# Minibinder against the organic solvent tolerance-like N-terminal domain-containing protein from Poseidonibacter

## The starting design and how it sits

The target is an organic solvent tolerance-like N-terminal domain-containing protein from Poseidonibacter. The binder is a 63-residue minibinder.

Target sequence: MYKKIIFFLLLSFSILNSRTINLYDIKEYKITEEKIAYKITAESKNINLKKLKKFKFYNKEKVIAESSYYLNGNLSTKELEIDFNKGYFLEGNFIMYALIGRYKNIKFKAEKAIFTKKRLKLDKVFIISNHKKYRKIRYTFEINN

Starting design: DDEEKEVLKAFKKIISKYKSFDPDESYRMIFAKAKENGTLPFILRGNLLIEARLDDDEEDEEE

In silico complex, binder last:
């Protein structure tokens, strides 16, 4: 009996320490050094915020963990543009699924992509460059801005 | 580009208004401030400036 009560209390505590924010028809700009590093548009963005308590013996401060989920969006930079079905921004990585994009004059379609700082890593990718078509299990673009 | 200029202008205006604001830290839901004031076209979280339609809380509106 008390095991069910403890489980219910733990579940309630978790709910109280997290919040969900839904944004619609988003235009999102990352600004670094007085310029736009990237732009994301999407039909929706779901933001989950979770308060993390510091363990006492580690003497860490409270931290707010954030994860974001994007639906049917676009990522653009100076030379990169990607239309994606699903996107996740987590811990400095932007992960995209079911995407079609272009880097400079190279077009591509991929099942998955990971955008990290200066790299775009693609899985199960179809590439069109200079009228030639390539299928690769993995491919990486080095992104220069 | 006119869009980039307007975005950067809005970003600088918001930062100057909130001197103690840390654009690189957890945003204590600047959404609440924007909703309360009704004056900002953008939502600011760190170095991330967001224009969006917010989640509607009118589900509690009277019938």
């Amino acid at each position: 009996m008390y095991k069910k009560i403890i489980f219910f209390l733990l579940l309630s505590f978790s709910i109280l320490n997290s919040r969900t924010i839904n944004l619609y028809d988003i235009k999102e700009y990352k600004i670094t050094e007085e310029k736009i590093a990237y732009k994301i548009t999407a039909e929706s963005k779901n933001i989950n915020l979770k308060k993390l308590k510091k363990f006492k013996f580690y003497n860490k401060e409270k931290v707010i963990a954030e994860s974001s989920y994007y639906l049917n969006g676009n990522l653009s930079t100076k030379e990169l543009e990607i239309d994606f079905n699903k996107g996740y921004f987590l811990e400095g990585n932007f992960i995209m699924y079911a995407l079609i994009g272009r880097y400079k004059n190279i077009k591509f379609k991929a099942e998955k992509a990971i955008f990290t700082k200066k790299r775009l890593k693609l899985d199960k990718v179809f590439i069109i460059s200079n009228h030639k078509k390539y299928r690769k299990i993995r491919y990486t673009f080095e992104i220069n801005n | 580009d006119d869009e980039e200029k307007e975005v950067l202008k809005a970003f600088k205006k918001i930062i100057s208004k909130y001197k103690s604001f840390d654009p690189d830290e957890s945003y204590r839901m600047i959404f609440a401030k924007a909703k309360e004031n009704g004056t900002l076209p953008f939502i600011l979280r760190g170095n991330l400036l967001i224009e969006a339609r917010l989640d509607d809380d009118e589900e509690d509106e009277e019938e």

The binding effects described here are plausible, but like the structures they are computed, not measured.

The site is mostly strands, with greasy residues (target I21, L23, I31, I36) set among many charged ones (target K30, K35, K39, E28, E34). The binder meets it with two main elements. On helix 1, E3 pairs with target K39 and K12 with target E34, while V7, L8 and F11 cover target Y29, I31 and I36. Strand 3 runs along the target's own strand: the backbones of L49, E51 and R53 hydrogen-bond with those of target Y29, K27 and Y24. I50, A52 and L54 rest on target L23, and R53 also forms a salt bridge with target D25.

Each mutant below is compared with the parent sequence, meaning the best design up to that point.

## A52Y and D55Q

This mutant carries two substitutions, A52Y on strand 3 and D55Q in the loop after it. It is less likely to bind, by the model, so the parent sequence stays as it is. In the parent, A52 is a small residue lying against target L23 and I26, and D55 makes only slight contact with target N22 and Y24. The model finds no dependable placement for the mutant, so its new contacts can't be read. One likely reason is size: tyrosine is far bulkier than alanine in a spot that is already in contact.

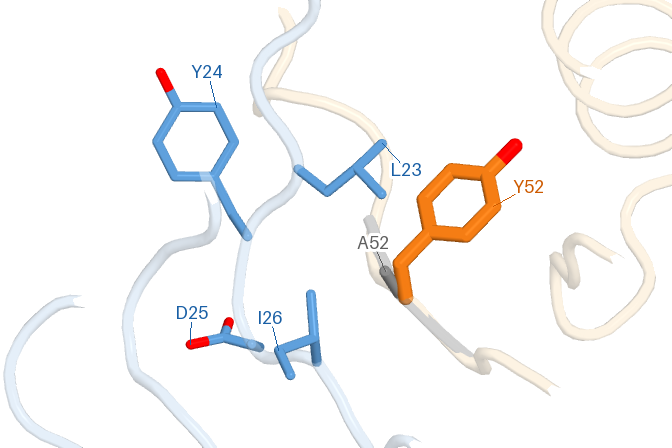
Close-up of A52Y, with the old side chain gray, the new one orange, and target residues L23, Y24, D25 and I26 blue. Dashes in these pictures mark polar contacts in a single prediction; the text goes by what most predictions agree on, which may be fewer bonds.

## E4L, V7K and F11K

Three substitutions on helix 1 come together here: E4L, V7K and F11K. The mutant ranks worse, and none of them is kept. In the parent, the E4 side chain hydrogen-bonds to the backbone of target I36, V7 sits on target Y29 and I36, and F11 covers target I31. The mutant has no reliable modelled pose. The swaps put charge where the helix had greasy contacts and grease where it had an acid, which probably suits this patch poorly, though the three effects can't be separated.

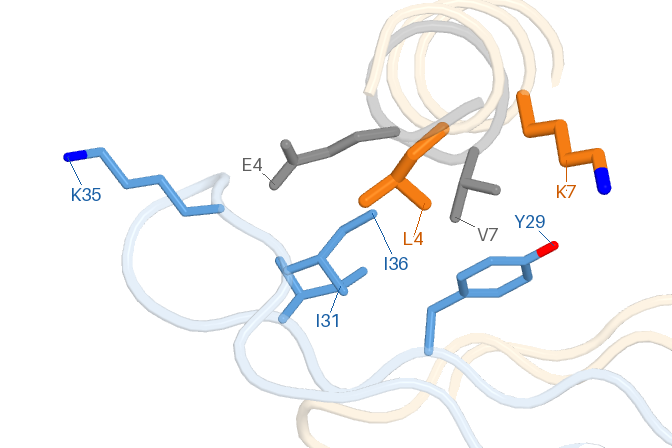
Close-up of E4L and V7K, with target residues Y29, I31, K35 and I36.

## Y27N, E51I and E62L

The next mutant combines Y27N in a loop, E51I on strand 3 and E62L on helix 2. Its predicted affinity is higher, and all three substitutions pass into the new parent sequence. Y27 had touched target L49 and E66; N27 only grazes target K62 and V63. I51 keeps the backbone hydrogen bond with target K27, and L62 lies lightly near target R19. Elsewhere, E58 now rests on target I21 and hydrogen-bonds to the backbone of target N22. Those new E58 contacts may account for part of the gain, but no single substitution can be credited.

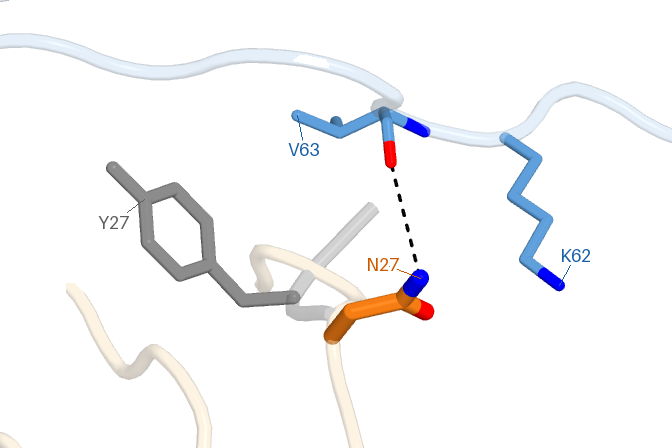
Close-up of Y27N, with the old binder laid onto the new pose and target residues K62 and V63 shown.

## R28P and E58D

R28P, in a loop, is paired with E58D on helix 2. Together they are expected to hurt, and the parent sequence is unchanged. R28 has no lasting contact with the target before or after. D58 keeps the acid on a shorter side chain, and E58's contacts with target I21 and N22 shrink to a light touch on target R19 and N22. The lost reach may matter, but so may proline, which stiffens a loop.

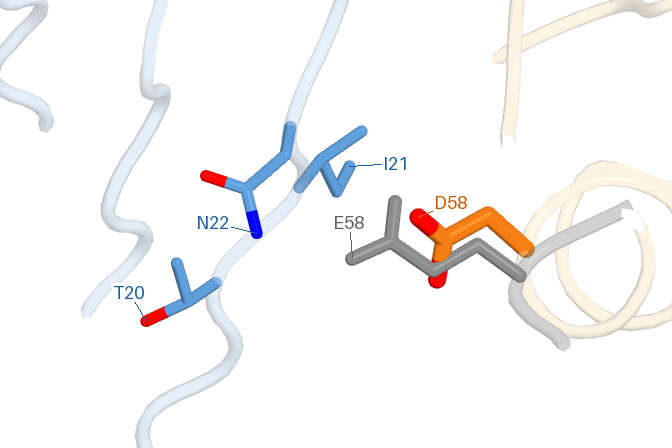
Close-up of E58D, with target residues T20, I21 and N22.

## E4D, S26D and A32H

This mutant has E4D on helix 1, S26D in a loop and A32H on strand 1. It ranks level with the parent sequence, which therefore stays. D4 still lies against target I36, much as E4 does in this parent, and positions 26 and 32 face no target residue steadily in either version. L8 picks up target I36 while M29 lets go of target L49. Keeping the acid at position 4 probably explains why so little changes.

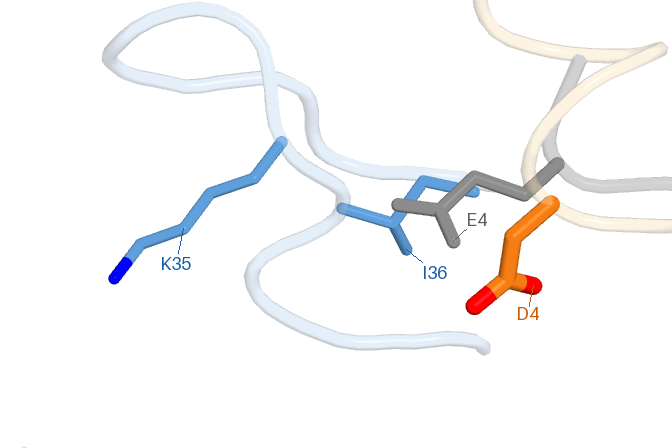
Close-up of E4D, with target residues K35 and I36.

## F21Y, I50M and E63L

F21Y, I50M and E63L are made together. The mutant is more likely to bind, by the model, and all three substitutions join the parent sequence. Positions 21 and 63 have no steady target contact before or after, so only position 50 offers a direct clue. I50 lies on target L23 and E28; M50 keeps target E28 and exchanges L23 for K45. Methionine's long, flexible side chain may suit this mixed surface. Nearby, L49 gains target I31, and M29 loses target L49.

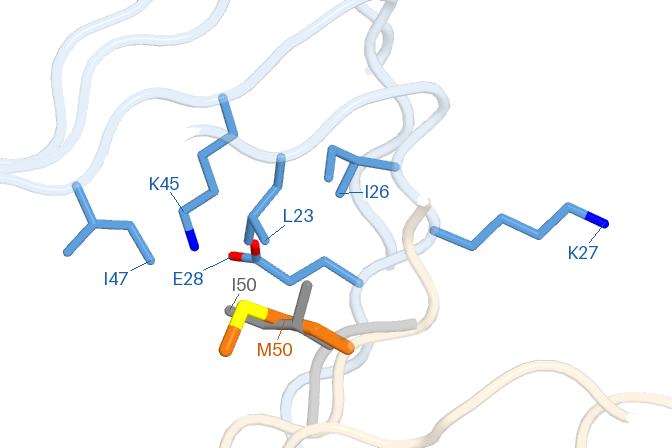
Close-up of I50M, with target residues L23, I26, K27, E28, K45 and I47.

## L49R, A52I and E61V

Here L49R and A52I alter strand 3, and E61V alters helix 2. Predicted affinity is far lower, and the parent sequence stands. Before the change, L49 touches target I31 and its backbone pairs with target Y29, A52 rests on target L23 and I26, and E61 forms a salt bridge with target R19. The model gives no trustworthy pose for the mutant. Valine has no charge with which to answer target R19, which is one probable cost among three possible ones.

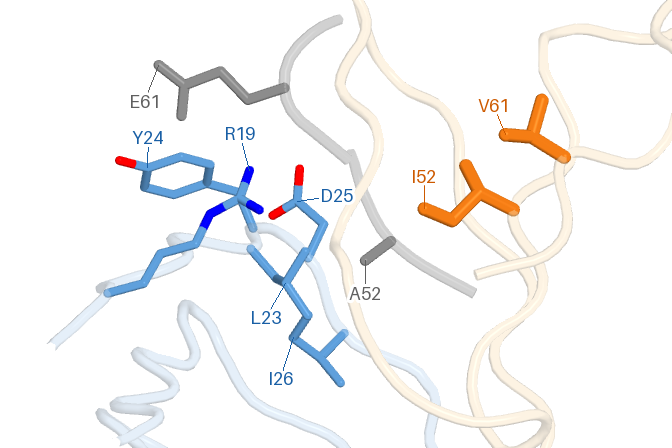
Close-up of A52I and E61V, with the variant laid onto the earlier design's pose and target residues R19, L23, Y24, D25 and I26 shown.

## N47L, L48Y and I51K

Three substitutions fall on or beside strand 3: N47L, L48Y and I51K. The mutant ranks far worse and is dropped. N47 is a busy residue, hydrogen-bonding to target K30 and to the backbone of target I31, while L48 lies over target E28 and K30. I51 contributes a backbone hydrogen bond with target K27. The mutant's placement is too uncertain to show what replaces these contacts. Leucine can't form N47's side-chain hydrogen bonds, a likely part of the loss.

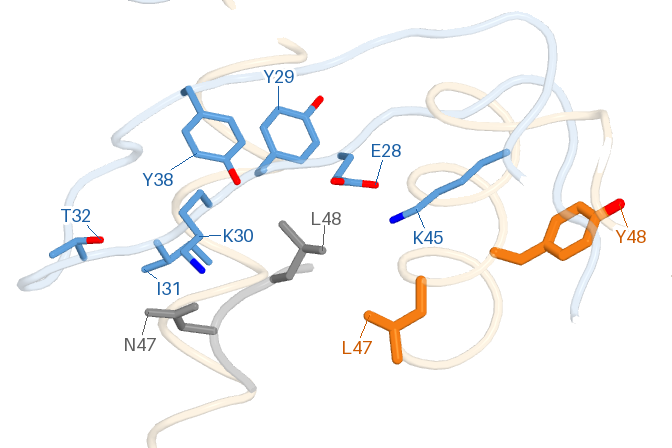
Close-up of N47L and L48Y, with the variant laid onto the earlier design's pose and target residues E28, Y29, K30, I31, T32, Y38 and K45 shown.

## S20D and L48S

S20D sits in a loop and L48S on strand 3. This pair is expected to help, and both substitutions enter the parent sequence. L48 had lain on target E28 and K30; the smaller S48 gives that up for a hydrogen bond to target E28. D20 comes only lightly near target K56. M50 now also reaches target L23 and I26, and I43 reaches L23, although M29, L49 and A52 each lose a contact. A polar residue plausibly suits the charged neighbors of position 48 better than leucine does.

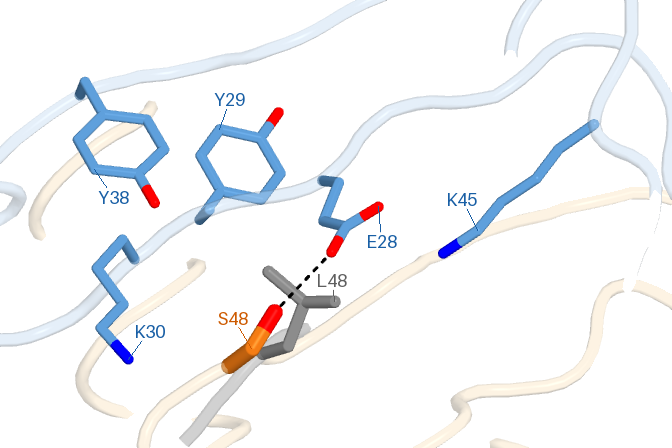
Close-up of L48S, with target residues E28, Y29, K30, Y38 and K45.

## L8F, L54W and E61R

This mutant changes helix 1 with L8F, the loop after strand 3 with L54W, and helix 2 with E61R. It ranks far worse, so the parent sequence carries on. F8 keeps target I31 and E34 but loses K35, and W54 stays on target L23. R61 exchanges the salt bridge with target R19 for a hydrogen bond to the backbone of target T20. Two arginines facing each other carry like charges, a probable penalty, though the larger rings at 8 and 54 may also contribute.

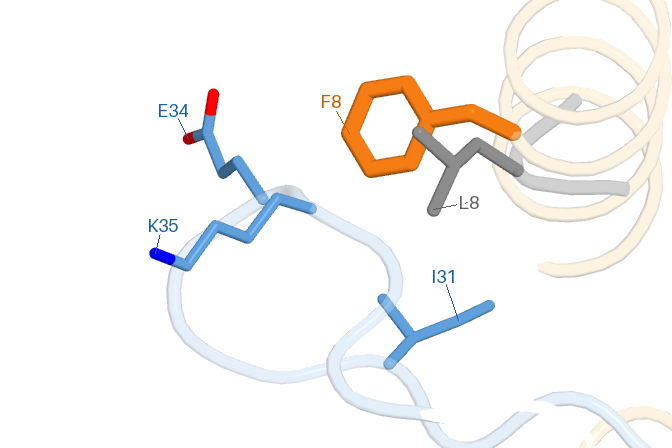
Close-up of L8F, with target residues I31, E34 and K35.

## I30V and A32H

Both substitutions, I30V and A32H, are on strand 1. The mutant's predicted affinity is higher, and the pair joins the parent sequence. I30 rests on target E61, whereas the smaller V30 only brushes target K60 and E61. Position 32 has no steady contact in either version. The contacts therefore don't explain the gain. A32H also appears in the earlier mutant with E4D and S26D, which is no better than its parent, so I30V may matter more here.

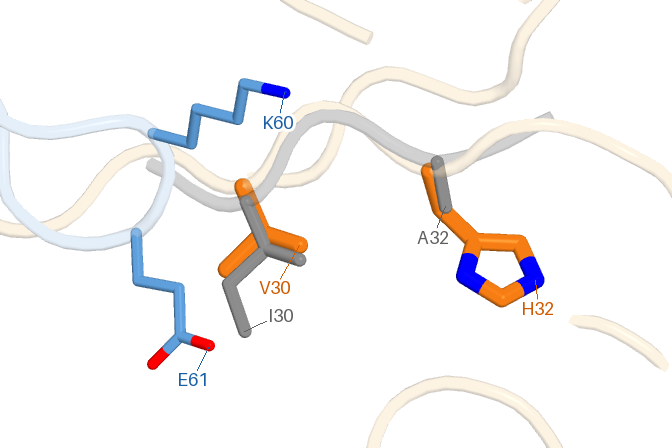
Close-up of I30V and A32H, with target residues K60 and E61.

## N47Y, L49H and E61F

N47Y, L49H and E61F are combined in this mutant. It is much less likely to bind, by the model, and nothing is carried forward. The parent has N47 hydrogen-bonded to target K30 and I31, the L49 backbone paired with target Y29, and E61 in a salt bridge with target R19. No pose of the mutant is clear enough to trust. Phenylalanine removes the charge that meets target R19, which probably hurts, but the other two changes touch equally well-connected positions.

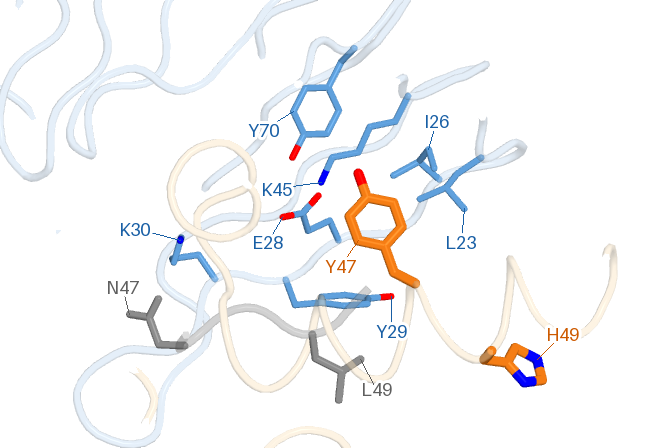
Close-up of N47Y and L49H, with the variant laid onto the earlier design's pose and target residues L23, I26, E28, Y29, K30, K45 and Y70 shown.

## E4D and S26D

E4D returns with S26D, now without A32H and on a newer parent sequence. The outcome is again essentially even, and the parent is kept. D4 loses the hydrogen bond to the backbone of target I36 but still rests on that residue, and L8 joins it there. D26 only skims target I64. The retained acid and the added L8 contact may offset the lost bond.

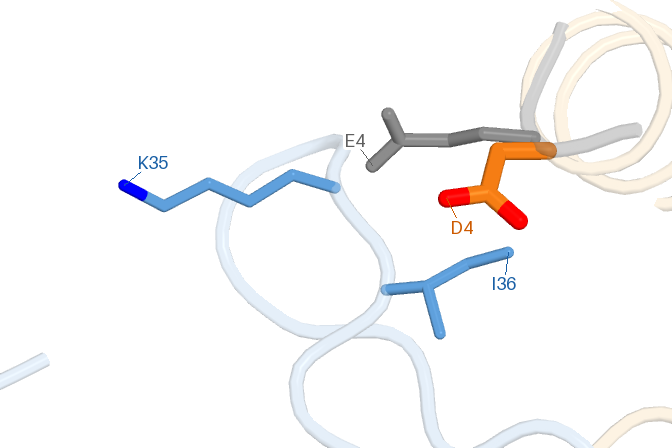
Close-up of E4D, with target residues K35 and I36.

## E4D and R28P

E4D now comes with R28P. This mutant ranks far worse, and the parent sequence remains. D4 behaves as before, losing its hydrogen bond but staying on target I36. The larger change is at position 28, where R28 forms a salt bridge with target E61 and P28 touches nothing steadily. Since E4D is neutral alongside S26D in the same parent, R28P is the likelier cause: proline has no charge to offer target E61.

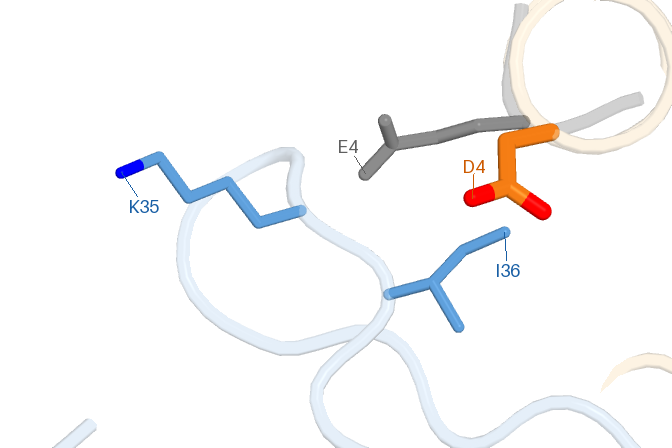
Close-up of E4D, with target residues K35 and I36.

## E4D and E58D

This time E4D is joined by E58D on helix 2. The mutant is expected to bind about as well as the parent sequence, which is left unchanged. D4 stays on target I36 and forms a salt bridge with target K39. D58 keeps target I21 and gains a salt bridge with target R19, while R28 and N47 each lose some packing. Both positions keep their negative charge, which probably keeps the balance near even.

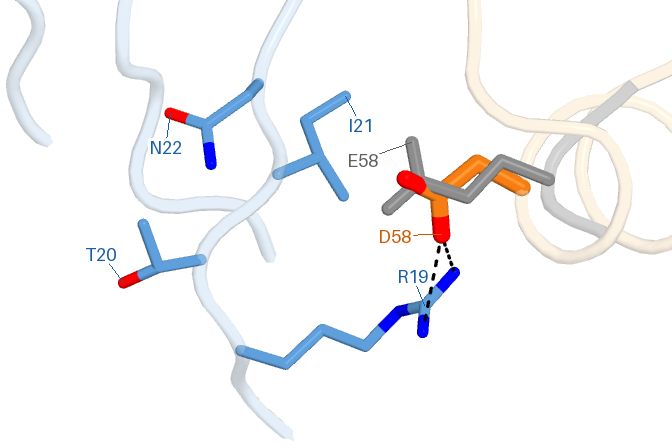
Close-up of E58D, with target residues R19, T20, I21 and N22.

## R28K and M50N

R28K and M50N are tried together. Predicted affinity falls far below that of the parent sequence, which stays. K28 leaves target E61 and rests on target V63 instead. N50 hydrogen-bonds to target E28 but gives up M50's contacts with target L23, I26 and K45. N47 and S48 also lose contacts. Asparagine is shorter and more polar than methionine, so it probably covers the greasy residues poorly, but the lost salt bridge at position 28 may weigh as much.

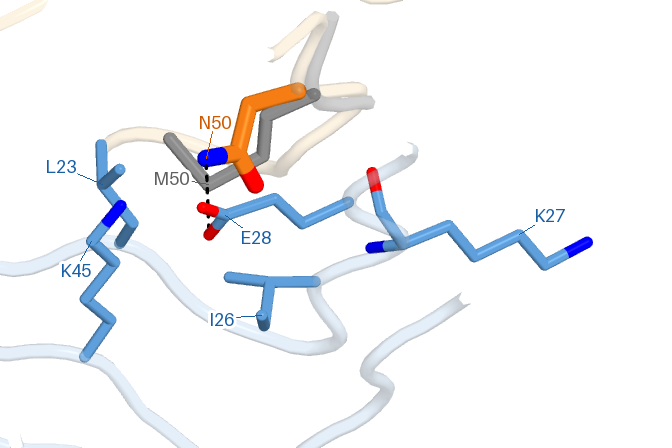
Close-up of M50N, with target residues L23, I26, K27, E28 and K45.

## M29L and F31M

M29L is in a loop and F31M on strand 1. The pair ranks worse, and the parent sequence is retained. L29 actually gains contacts, keeping target I47 and adding A65 and a backbone hydrogen bond with V63. M31 loses F31's light touch on target I21 and K60, and R28 drops its salt bridge with target E61. That lost charge pairing may outweigh the gains, though the contacts don't settle it.

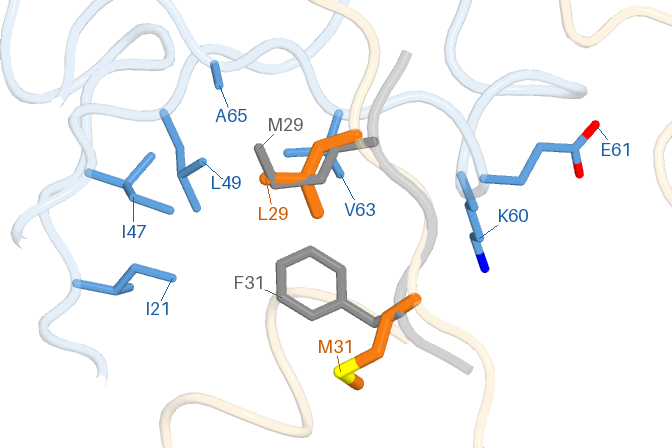
Close-up of M29L and F31M, with target residues I21, I47, L49, K60, E61, V63 and A65.

## The final design

The best design overall is the parent sequence left after I30V and A32H. It differs from the start by Y27N, E51I, E62L, F21Y, I50M, E63L, S20D, L48S, I30V and A32H, and it ranks far better than the starting design.

Final design: DDEEKEVLKAFKKIISKYKDYDPDESNRMVFHKAKENGTLPFILRGNSLMIARLDDDEEDELL

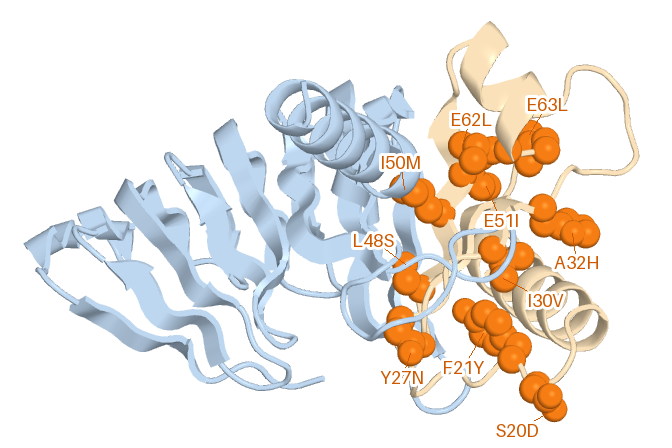
The whole final complex, with the target pale blue, the binder pale orange, and side chains that differ from the start as orange spheres.

## What this target wants from a binder

The predictions favor a binder that lines a strand up with the target's edge and places a helix beside it. Most substitutions came in groups, so these lessons are tendencies.

On strand 3, they favor asparagine at 47, where both leucine and tyrosine appear in much worse mutants, and a small polar serine at 48 to meet target E28. Leucine at 49 is best left alone, as arginine and histidine both coincide with large losses. Position 50 seems to want a long, greasy side chain such as methionine over target L23 and I26, and position 52 a small one.

Charges should answer the target's. An acid at 61 faces target R19, and every replacement tried there, whether greasy, aromatic or basic, sits in a much worse mutant. At 58, glutamate is the safer acid, with aspartate sometimes tolerated. Arginine at 28 pairs with target E61; proline there is the most consistent thing to avoid.

On helix 1, an acid at 4 suits target I36 and K39, and aspartate does about as well as glutamate. Greasy residues at 7, 8 and 11 cover target Y29, I31 and I36, and the predictions give no reason to put lysine at 7 or 11. E3, K12 and R53 also make charged contacts in the final model, but they are never varied, so their importance remains untested.